Reading an interface one mutation at a time: a small helical binder on a bifunctional nuclease family protein

One leucine on the target gives this site its character. It lies on a helix where greasy and acidic side chains alternate, and three separate residues of the binder rest against it. A binder here has to cover the grease and answer the acids. The target is a bifunctional nuclease family protein from Halobacteriales, and the binder is a minibinder of 71 residues. No measured affinity stands behind anything below: structures and outcomes alike are computed predictions.

Target sequence: MDVTIDAVRVAVTDEGPQPIVVLAPDDDEDVLPIFIRLEEGVSIARGMEAEDIGRPLTHDLLLDVMEELGGRVERVVVSELSNHTYIAELHVQTPRGETVIDARPSDSLALAARTGANVEVAEEVFEDGRQSRAQFDDLQDIRDVAEIGP
Starting binder sequence: SWTEEQIERVAKLIADHEPGFPEEELREYLEAFRDGKDAGVLRRIREYIAKLTKPIDARAFELLFKILAAL

The predicted pose of the binder on its target:
Amino acid sequence: MDVTIDAVRVAVTDEGPQPIVVLAPDDDEDVLPIFIRLEEGVSIARGMEAEDIGRPLTHDLLLDVMEELGGRVERVVVSELSNHTYIAELHVQTPRGETVIDARPSDSLALAARTGANVEVAEEVFEDGRQSRAQFDDLQDIRDVAEIGP
Amino acid sequence: SWTEEQIERVAKLIADHEPGFPEEELREYLEAFRDGKDAGVLRRIREYIAKLTKPIDARAFELLFKILAAL
């Protein structure tokens, strides 16, 4: 099912700030929250910015190398939830054809945010992980609580 | 297969981003990887990745090399 990166939110917990990337389908009360680390959330948020900000991150380098060698991100699929861990598929168009690379959701979403590539969630994964959008709408945006650029 | 110019540009992109990463060793790795050869250079590259202090950077470099294998 098609989703968008709605926001990177931060929940305050007894153990400190907990970043959450929120994947939202169109016209649904529910979202898929994915719990990530702070630096991963910062990279995704930087990818969502309309303009380049600050020093290039390693995800920016990755895309520059891929493009130099004729590769392009086609789409990202959050395809599996196993042992409380989400797995993503990075679908890449290459000069030799399409290929699929397993990656962390945070890395894949950082690339999708930068390229505007479509983001999908497998139906079973969404059904298993879906939560009410209302649980996340009042959380702070990572851009308000962390420096994402210079 | 990758051209010599592409290998040179990629090695420069990586070295400019991570100045501690030696450009000539990157070229040797990329040439070996293109040619399907065994990589004493790969051991040195992995040693560099192990010196990265941020887990996000190490994971992104590991993903980069997985993508290189696909290109």
């Amino acid at each position: 099912m098609d989703v968008t990166i709605d926001a990177v939110r931060v929940a305050v917990t007894d153990e400190g700030p907990q970043p959450i990337v929120v994947l939202a389908p169109d016209d649904d009360e529910d979202v898929l929250p994915i719990f990530i680390r702070l630096e991963e959330g910062v990279s995704i948020a930087r990818g969502m910015e309309a303009e380049d900000i600050g020093r290039p991150l390693t995800h920016d380098l990755l895309l520059d190398v891929m493009e130099e060698l004729g590769g392009r991100v086609e789409r990202v699929v959050v395809s599996e939830l196993s042992n409380h861990t989400y797995i993503a598929e990075l679908h890449v168009q290459t000069p030799r054809g399409e290929t699929v690379i397993d990656a962390r959701p945070s890395d894949s979403l950082a690339l999708a945010a930068r390229t505007g590539a479509n983001v999908e969630v497998a139906e079973e994964v969404f059904e298993d992980g879906r939560q009410s959008r209302a649980q996340f709408d009042d959380l702070q945006d990572i851009r308000d609580v962390a420096e994402i650029g210079p | 297969s990758w051209t010599e110019e592409q290998i040179e540009r990629v090695a420069k992109l990586i070295a400019d981003h991570e100045p501690g990463f030696p450009e000539e060793e990157l070229r040797e790795y990329l040439e070996a990887f293109r040619d399907g050869k065994d990589a004493g250079v790969l051991r040195r590259i992995r040693e560099y990745i192990a010196k990265l202090t941020k887990p996000i950077d190490a994971r992104a470099f590991e993903l980069l090399f997985k993508i290189l294998a696909a290109l």

That leucine is L62 of the target. In the starting model it is covered by the binder's L63, L64 and I67, all on helix 4. The binder's helix 1 lies along the same target helix, with V10, L13 and I14 against V65 and its neighbours, R9 paired with the acid E68, and H17 at the P56–T58 end. At the far edge, the binder's L71 meets the target's L69 and T94. Each variant below is compared with the parent, meaning the best design so far by prediction. A variant replaces the parent only if it is predicted to bind better.

Problem: Classify the predicted effect of I14V plus L64K on binding to the target as increased, decreased, or unchanged. In the parent, I14 on helix 1 packs against the target's L61 and V65, and L64 on helix 4 packs against L62 and V65.

Solution: Decreased, and by a large margin in the prediction. V14 makes only light contact with L61 and V65, while K64 lies against L61 and L62 and loses V65. A likely reason is that lysine brings a charge into a greasy patch, though the pair can't be separated here. The parent stays.

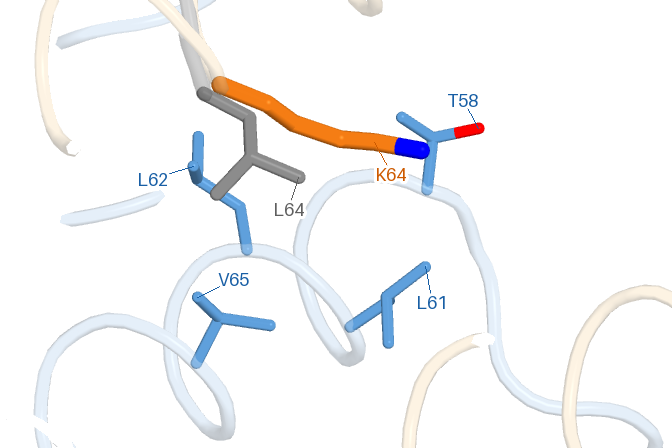
Close-up of L64K, with the old side chain in gray, the new one in orange and the target's T58, L61, L62 and V65 in blue. Throughout, dashed lines are the polar contacts of just the one model drawn; the text goes by what most predictions agree on, which may be fewer bonds.

Problem: Would the K54R variant be a stronger or a weaker candidate for binding the target, by prediction? K54 sits in the loop before helix 4 and packs against the target's E39.

Solution: Neither; the two are predicted to be about equal. R54 forms a salt bridge with E39. Both side chains are long and positive, which probably explains why so little changes. The parent stays.

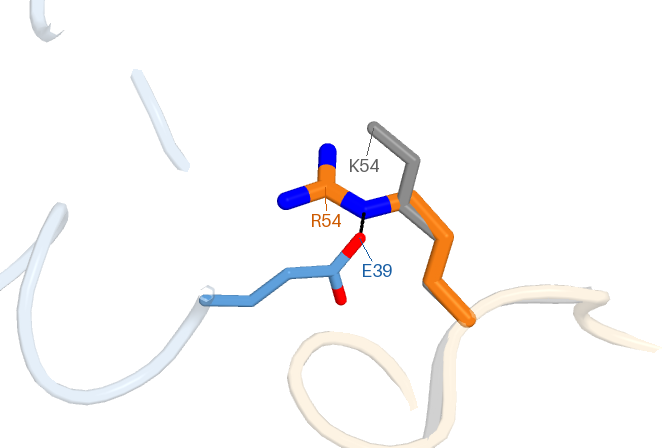
Close-up of K54R beside the target's E39.

Problem: Is L13K plus K54N predicted to reduce binding to the target? L13, on helix 1, packs against the target's D64 and V65. K54 packs against E39.

Solution: No, it is predicted to increase it. K13 lies loosely near L61 and D64, and N54 hydrogen-bonds to E39. Elsewhere, W2 gains a hydrogen bond to the backbone of L69 and H17 gains one to T58, while R9 no longer packs against E68. A positive lysine near the acidic D64 may help, but the two mutations are not tested apart. Both carry forward into the new parent.

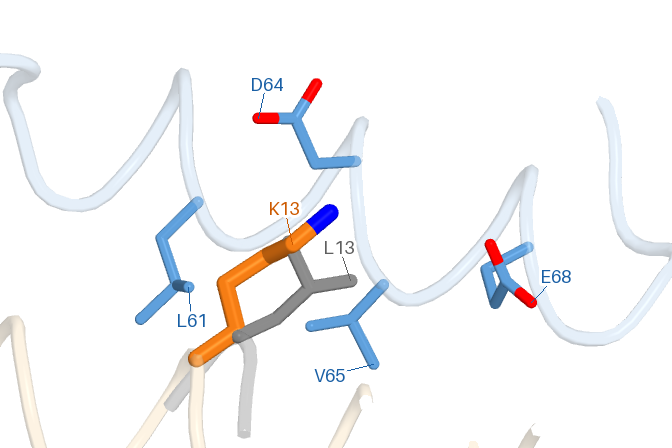
Close-up of L13K, with the target's L61, D64, V65 and E68.

Problem: Classify the predicted effect of V10L plus L63Q on binding as increased, decreased, or unchanged. V10, on helix 1, packs against the target's V65, E68 and L69. L63, on helix 4, packs against L62 and A103.

Solution: Decreased, again by a large predicted margin. Both new residues touch the same target residues as the old ones, so the contacts at these positions don't account for the size of the drop. One plausible factor is polarity, since glutamine is a poorer match than leucine for L62 and A103. The hydrogen bonds from W2 to L69 and from K66 to D102 are also lost. The parent stays.

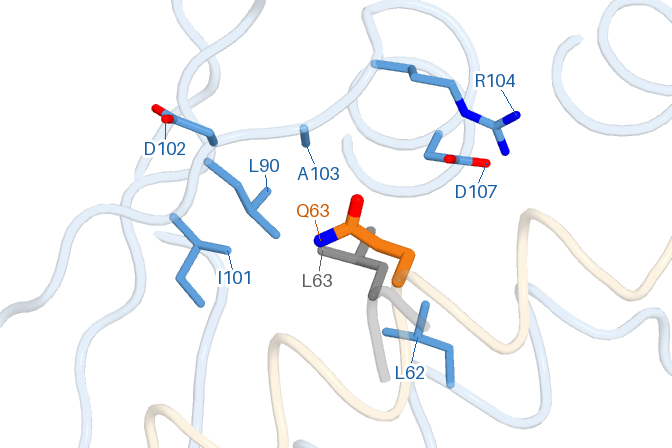
Close-up of L63Q, with the target's L62, L90, I101, D102, A103, R104 and D107.

Problem: Would the R59D variant be a stronger or a weaker predicted binder? R59, on helix 4, forms a salt bridge with the target's E40 and also packs against R104, a residue of its own charge.

Solution: Neither; it is predicted to be equivalent. D59 gives up E40 and forms a salt bridge with R104 instead. With acid and base both within reach, one charge pairing seems to stand in for the other. The parent stays, with R59 in place.

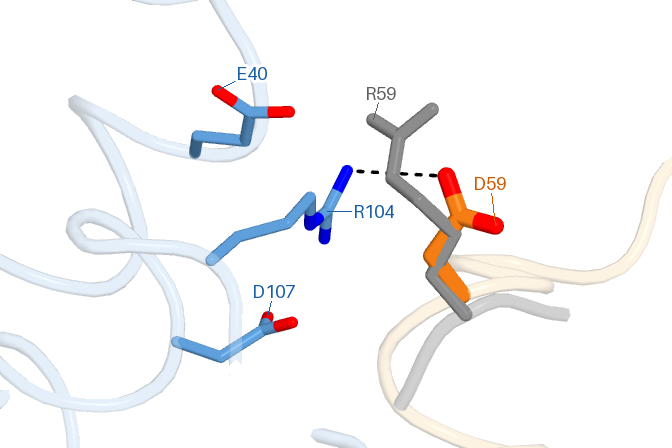
Close-up of R59D, with the target's E40, R104 and D107.

Problem: Is I56L plus A60E predicted to reduce binding? I56, at the start of helix 4, packs against the target's R37 and E40. A60, one turn further along, packs against T58.

Solution: Yes, it is predicted to reduce it. L56 covers E39 and E40 but leaves R37. E60 packs against T58 and H59 and hydrogen-bonds to T58, yet it also comes close to D107, another acid. That repulsion is a possible reason for the loss, though I56L may share in it. The parent stays.

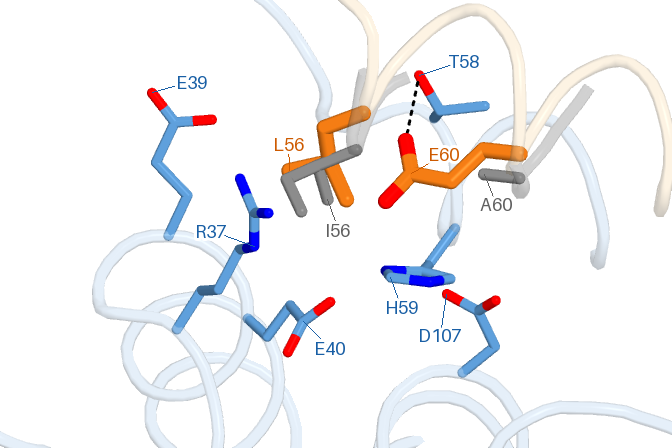
Close-up of A60E and I56L, with the target's R37, E39, E40, T58, H59 and D107.

Problem: Classify the predicted effect of V10L plus A60S as increased, decreased, or unchanged. V10 packs against the target's V65, E68 and L69, and A60 against T58.

Solution: Decreased, according to the prediction. L10 keeps all three of the old contacts, and S60 keeps T58 while adding a hydrogen bond to D107. Elsewhere, W2 loses its hydrogen bond to L69 and F61 no longer packs against T58. The local contacts look as good as before, so they don't explain the result, and neither mutation can be singled out. The parent stays.

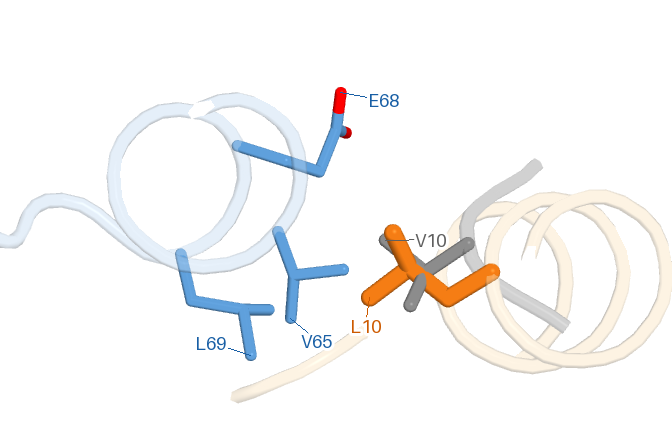
Close-up of V10L, with the target's V65, E68 and L69.

Problem: Would a variant with I67D and L71M be a stronger or a weaker predicted binder? I67, on helix 4, packs against the target's L62, M66, L90 and I101. L71, the last residue, packs against L69 and T94, and its backbone hydrogen-bonds to R96.

Solution: Weaker, and the predicted loss is large. D67 keeps only a faint contact with T99, and M71 now lies against P95 and R96. An acid is a poor fit for a pocket lined with L62, M66, L90 and I101, which probably matters here, although L71M may add to the damage. The parent stays.

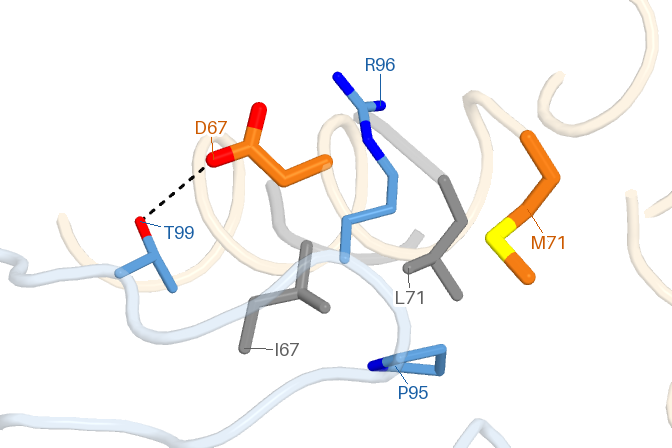
Close-up of L71M and I67D, with the old binder laid onto the new pose and the target's P95, R96 and T99 drawn.

Problem: Is R59D plus K66E predicted to reduce binding? R59 forms a salt bridge with the target's E40 and packs against R104. K66, further along helix 4, packs against I101 and hydrogen-bonds to the backbone of D102.

Solution: Yes, it is predicted to reduce it. D59 pairs with R104 as it does alone, and alone it is predicted to cost nothing, so suspicion falls on K66E. E66 still packs against I101 but loses the hydrogen bond to D102. A negative side chain close to the acidic D102 is a likely reason. The parent stays.

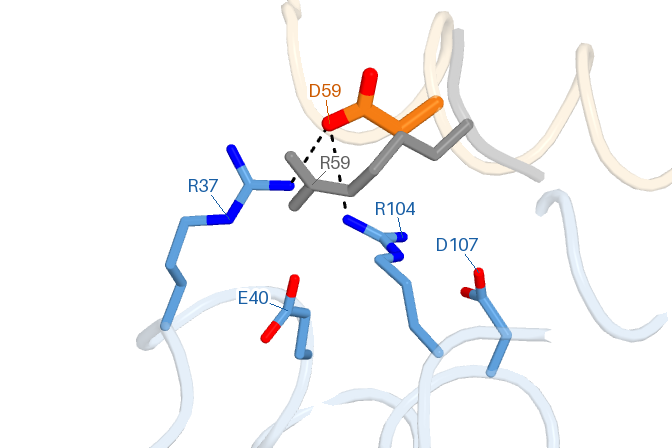
Close-up of R59D, with the target's R37, E40, R104 and D107.

Problem: Classify the predicted effect of L64M as increased, decreased, or unchanged. L64 packs against the target's L62 and V65.

Solution: Increased, by prediction. M64 keeps L62 and V65 and adds L61. Methionine is greasy like leucine but longer and more flexible, which may let it cover more of this patch. As the only mutation in the variant, it can take the credit. L64M joins the parent.

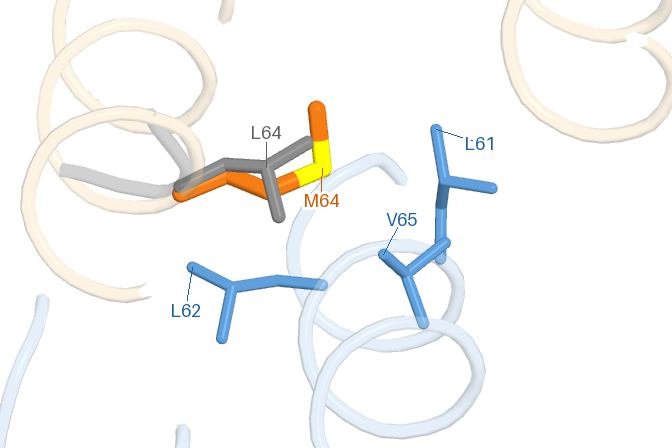
Close-up of L64M, with the target's L61, L62 and V65.

Problem: Would the H17Y variant be a stronger or a weaker predicted binder? H17, near the end of helix 1, packs against the target's P56, L57 and L61 and hydrogen-bonds to T58, while its own backbone hydrogen-bonds to R55.

Solution: Neither; it is predicted to perform about the same. Y17 packs against P56, L57, T58 and L61, and hydrogen-bonds to T58 and to the backbone of P56 and T58. Tyrosine is a larger aromatic that can still hydrogen-bond, so it fills the same role, but its extra contacts bring no clear predicted gain. The parent stays, with H17.

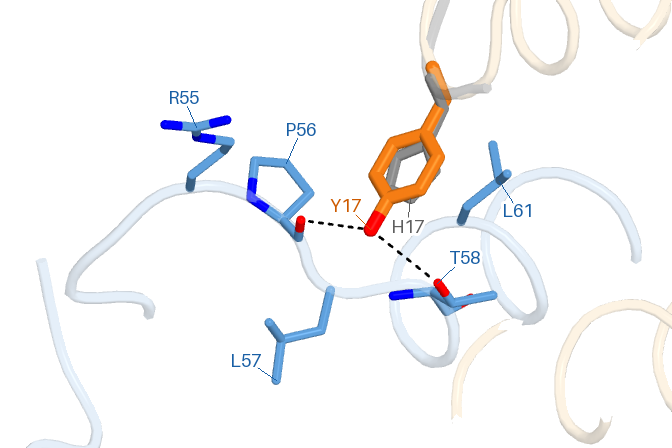
Close-up of H17Y, with the target's R55, P56, L57, T58 and L61.

Problem: Is K37Q plus K66R predicted to reduce binding? K37 lies in a loop and has no lasting contact with the target. K66 packs against the target's I101 and hydrogen-bonds to the backbone of D102.

Solution: No, binding is predicted to hold. Q37 remains clear of the target. R66 keeps the hydrogen bond to D102 but not the packing against I101, and M64 loses its contact with V65. Arginine preserves the positive charge at position 66, which may be why the change is tolerated. The parent stays.

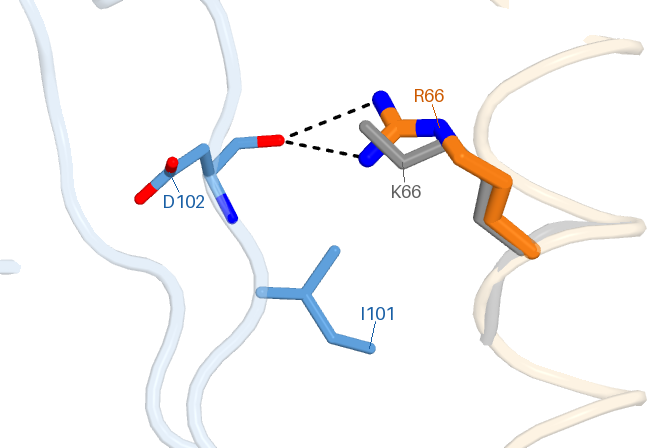
Close-up of K66R, with the target's I101 and D102.

Problem: Classify the predicted effect of H17Y plus A60V as increased, decreased, or unchanged. H17 packs against the target's P56, L57 and L61 and hydrogen-bonds to T58. A60 packs against T58 alone.

Solution: Increased, by prediction. Y17 makes the same contacts as it does alone, and V60 now packs against T58, H59 and L62. Because H17Y alone is predicted to be neutral, the gain probably comes from A60V or from the two together, and valine's larger greasy surface is a reasonable explanation. There are costs: the binder's D57 comes near E39, a like charge, and K66 loses its hydrogen bond to D102. Both mutations enter the parent.

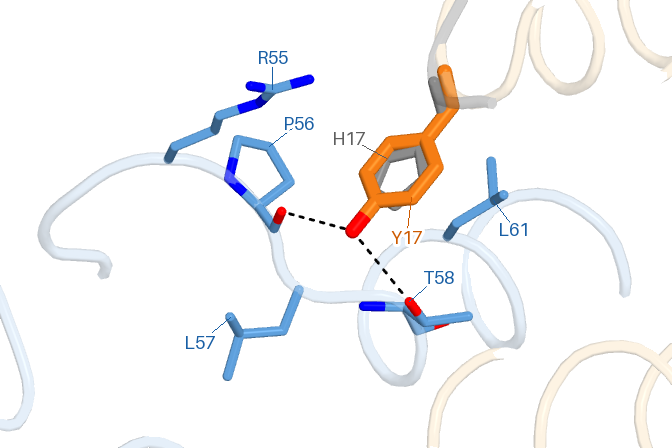
Close-up of H17Y, with the target's R55, P56, L57, T58 and L61.

Problem: Would a variant with I56L and F61K be a stronger or a weaker predicted binder? I56 packs against the target's R37, E39 and E40. F61, on helix 4, packs against T58 and L61.

Solution: Weaker, with a large predicted loss. L56 shifts to T58, and K61 has no lasting contact with the target at all. N54 also loses its hydrogen bond to E39. Swapping a big aromatic for a charged chain beside L61 is a likely cause, but I56L can't be cleared. The parent stays.

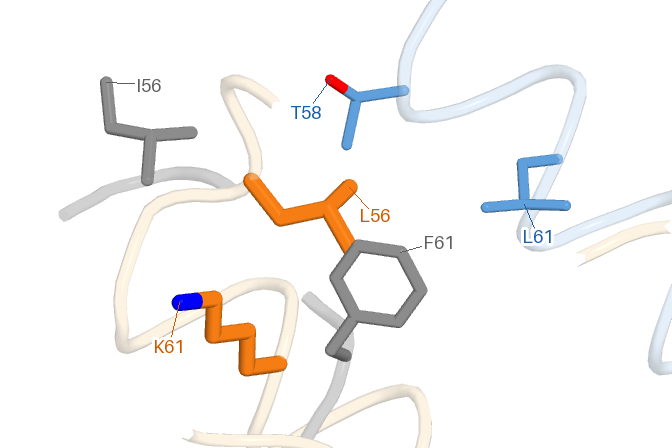
Close-up of I56L and F61K, with the old binder laid onto the new pose and the target's T58 and L61 drawn.

Problem: Is L63A plus L71V predicted to reduce binding? L63 packs against the target's L62 and A103. L71 packs against L69, G71 and T94, with a backbone hydrogen bond to R96.

Solution: Yes, it is predicted to reduce it. A63 is left with a slight contact to D107, and V71 keeps everything except G71. Alanine is probably too small to cover L62 and A103, so L63A looks like the costlier change, though the two are not separated. The parent stays.

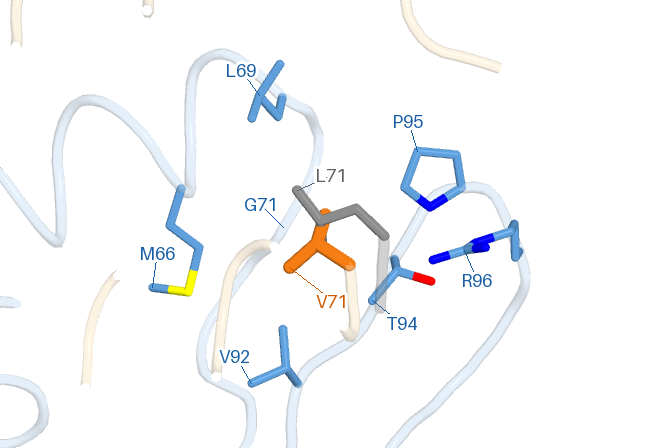
Close-up of L71V, with the target's M66, L69, G71, V92, T94, P95 and R96.

Problem: Classify the predicted effect of R9L plus L68K as increased, decreased, or unchanged. R9, on helix 1, forms a salt bridge with the target's E68. L68, on helix 4, packs against V65.

Solution: Decreased, by a large predicted margin. L9 rests against E68 but can't pair with its charge, and K68 moves from V65 to L69. The lost salt bridge is a likely contributor; how much L68K adds is unknown. W2 and Y17 also lose hydrogen bonds, to the backbone of L69 and P56. The parent stays.

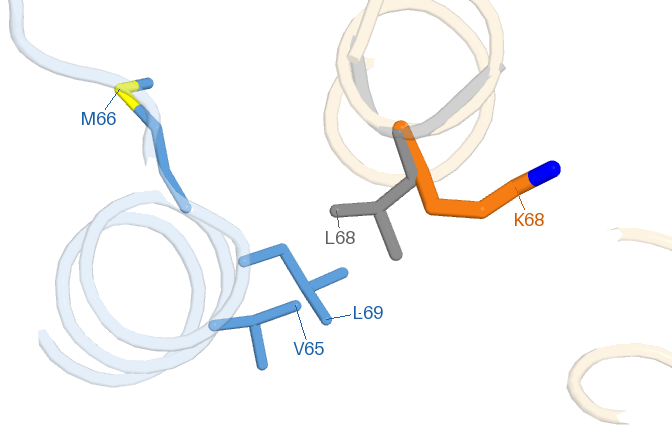
Close-up of L68K, with the target's V65, M66 and L69.

Problem: Would the K66G variant be a stronger or a weaker predicted binder? In the current parent, K66 makes only glancing contact with the target's I101 and D102.

Solution: Neither; the prediction puts them level. G66 has no side chain to offer and no lasting contact with the target. Since K66 was contributing so little contact, there was probably little to lose. The parent stays.

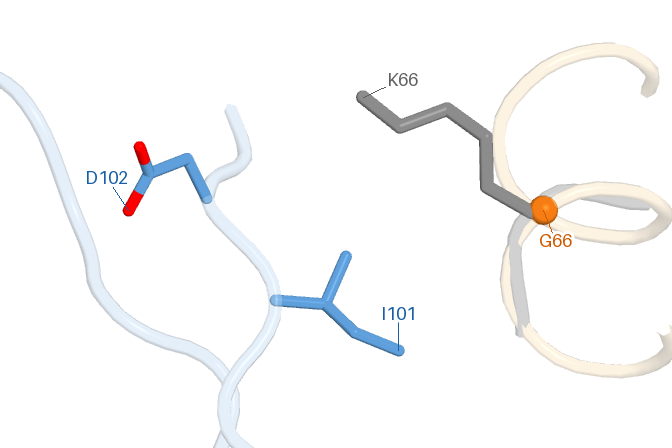
Close-up of K66G, with the target's I101 and D102.

Problem: Is R34L predicted to reduce binding? R34 is on helix 2 and has no lasting contact with the target.

Solution: Yes, and the predicted loss is large. L34 doesn't touch the target either. Elsewhere, R59 loses a hydrogen bond to S106 and M64 loses L61, while K66 regains I101 and D102. These mixed shifts don't explain so large a drop, and the cause remains open. The parent stays.

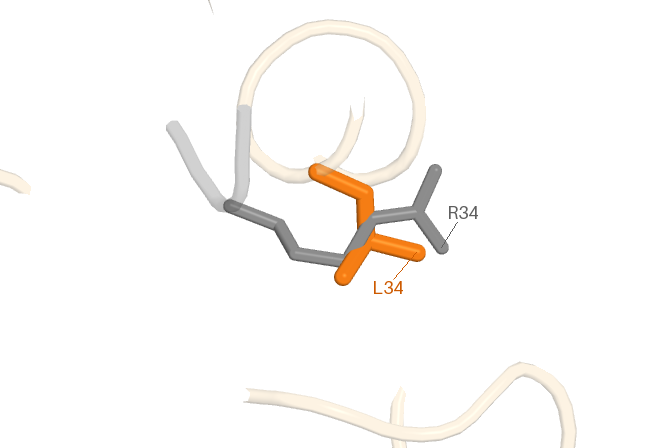
Close-up of R34L, where no target residue is close enough to be drawn.

Problem: Classify the predicted effect of R9K as increased, decreased, or unchanged. R9 forms a salt bridge with the target's E68.

Solution: Unchanged, by prediction. K9 keeps the salt bridge and also packs against E68. The positive charge survives the swap, which is probably what counts. The parent stays, with R9.

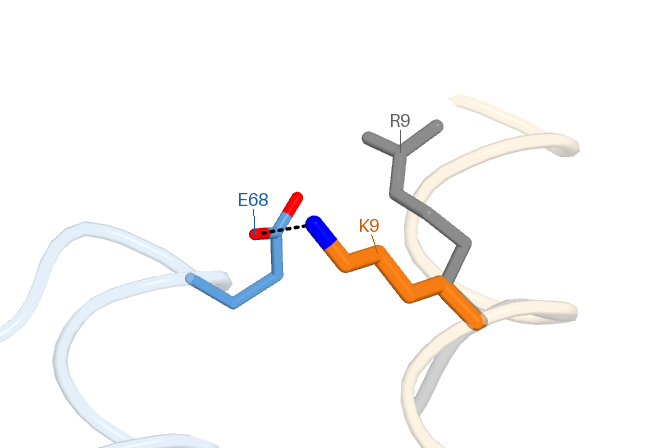
Close-up of R9K beside the target's E68.

The best design overall is therefore the parent carrying L13K, H17Y, K54N, A60V and L64M. It is predicted to bind far better than the starting design.

Final binder sequence: SWTEEQIERVAKKIADYEPGFPEEELREYLEAFRDGKDAGVLRRIREYIAKLTNPIDARVFELMFKILAAL

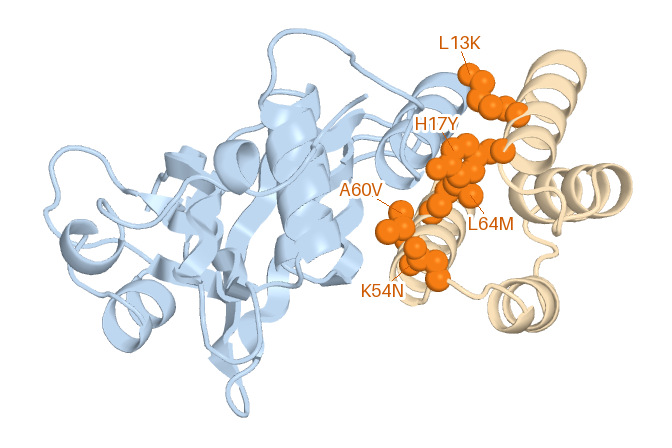
The whole final complex, with the target in pale blue, the binder in pale orange and the side chains that differ from the start as orange spheres.

What does this target want from a binder? Above all, the predictions favor greasy side chains on helix 4 facing L62 and its neighbours. Position 64 has the clearest evidence, with methionine favored over leucine. Leucine at 63, isoleucine at 67 and phenylalanine at 61 all look worth keeping: each polar, charged or shortened replacement appears in a variant predicted to be worse, though always alongside a second mutation. Position 60 seems to suit a mid-sized greasy residue such as valine, while serine and glutamate appear only in losing pairs.

On helix 1, the predictions favor a positive charge at position 9 to meet E68; arginine and lysine serve equally well. Lysine at 13, near D64, and asparagine at 54, bonded to E39, arrive together in a favorable pair, so their separate worth is unknown. Position 17 accepts histidine or tyrosine against P56, L57 and T58. Valine at 10, isoleucine at 14 and 56, and leucine at 68 and 71 are best left alone, since their replacements occur only in losing pairs.

Some positions are forgiving. At 59, either charge finds a partner. At 66, arginine or even glycine is tolerated, but glutamate near D102 is best avoided. Avoid, too, placing charges against the L61, L62 and V65 surface. Finally, keep R34: it touches nothing on the target, yet replacing it with leucine is predicted to be very costly, for reasons the contacts don't reveal.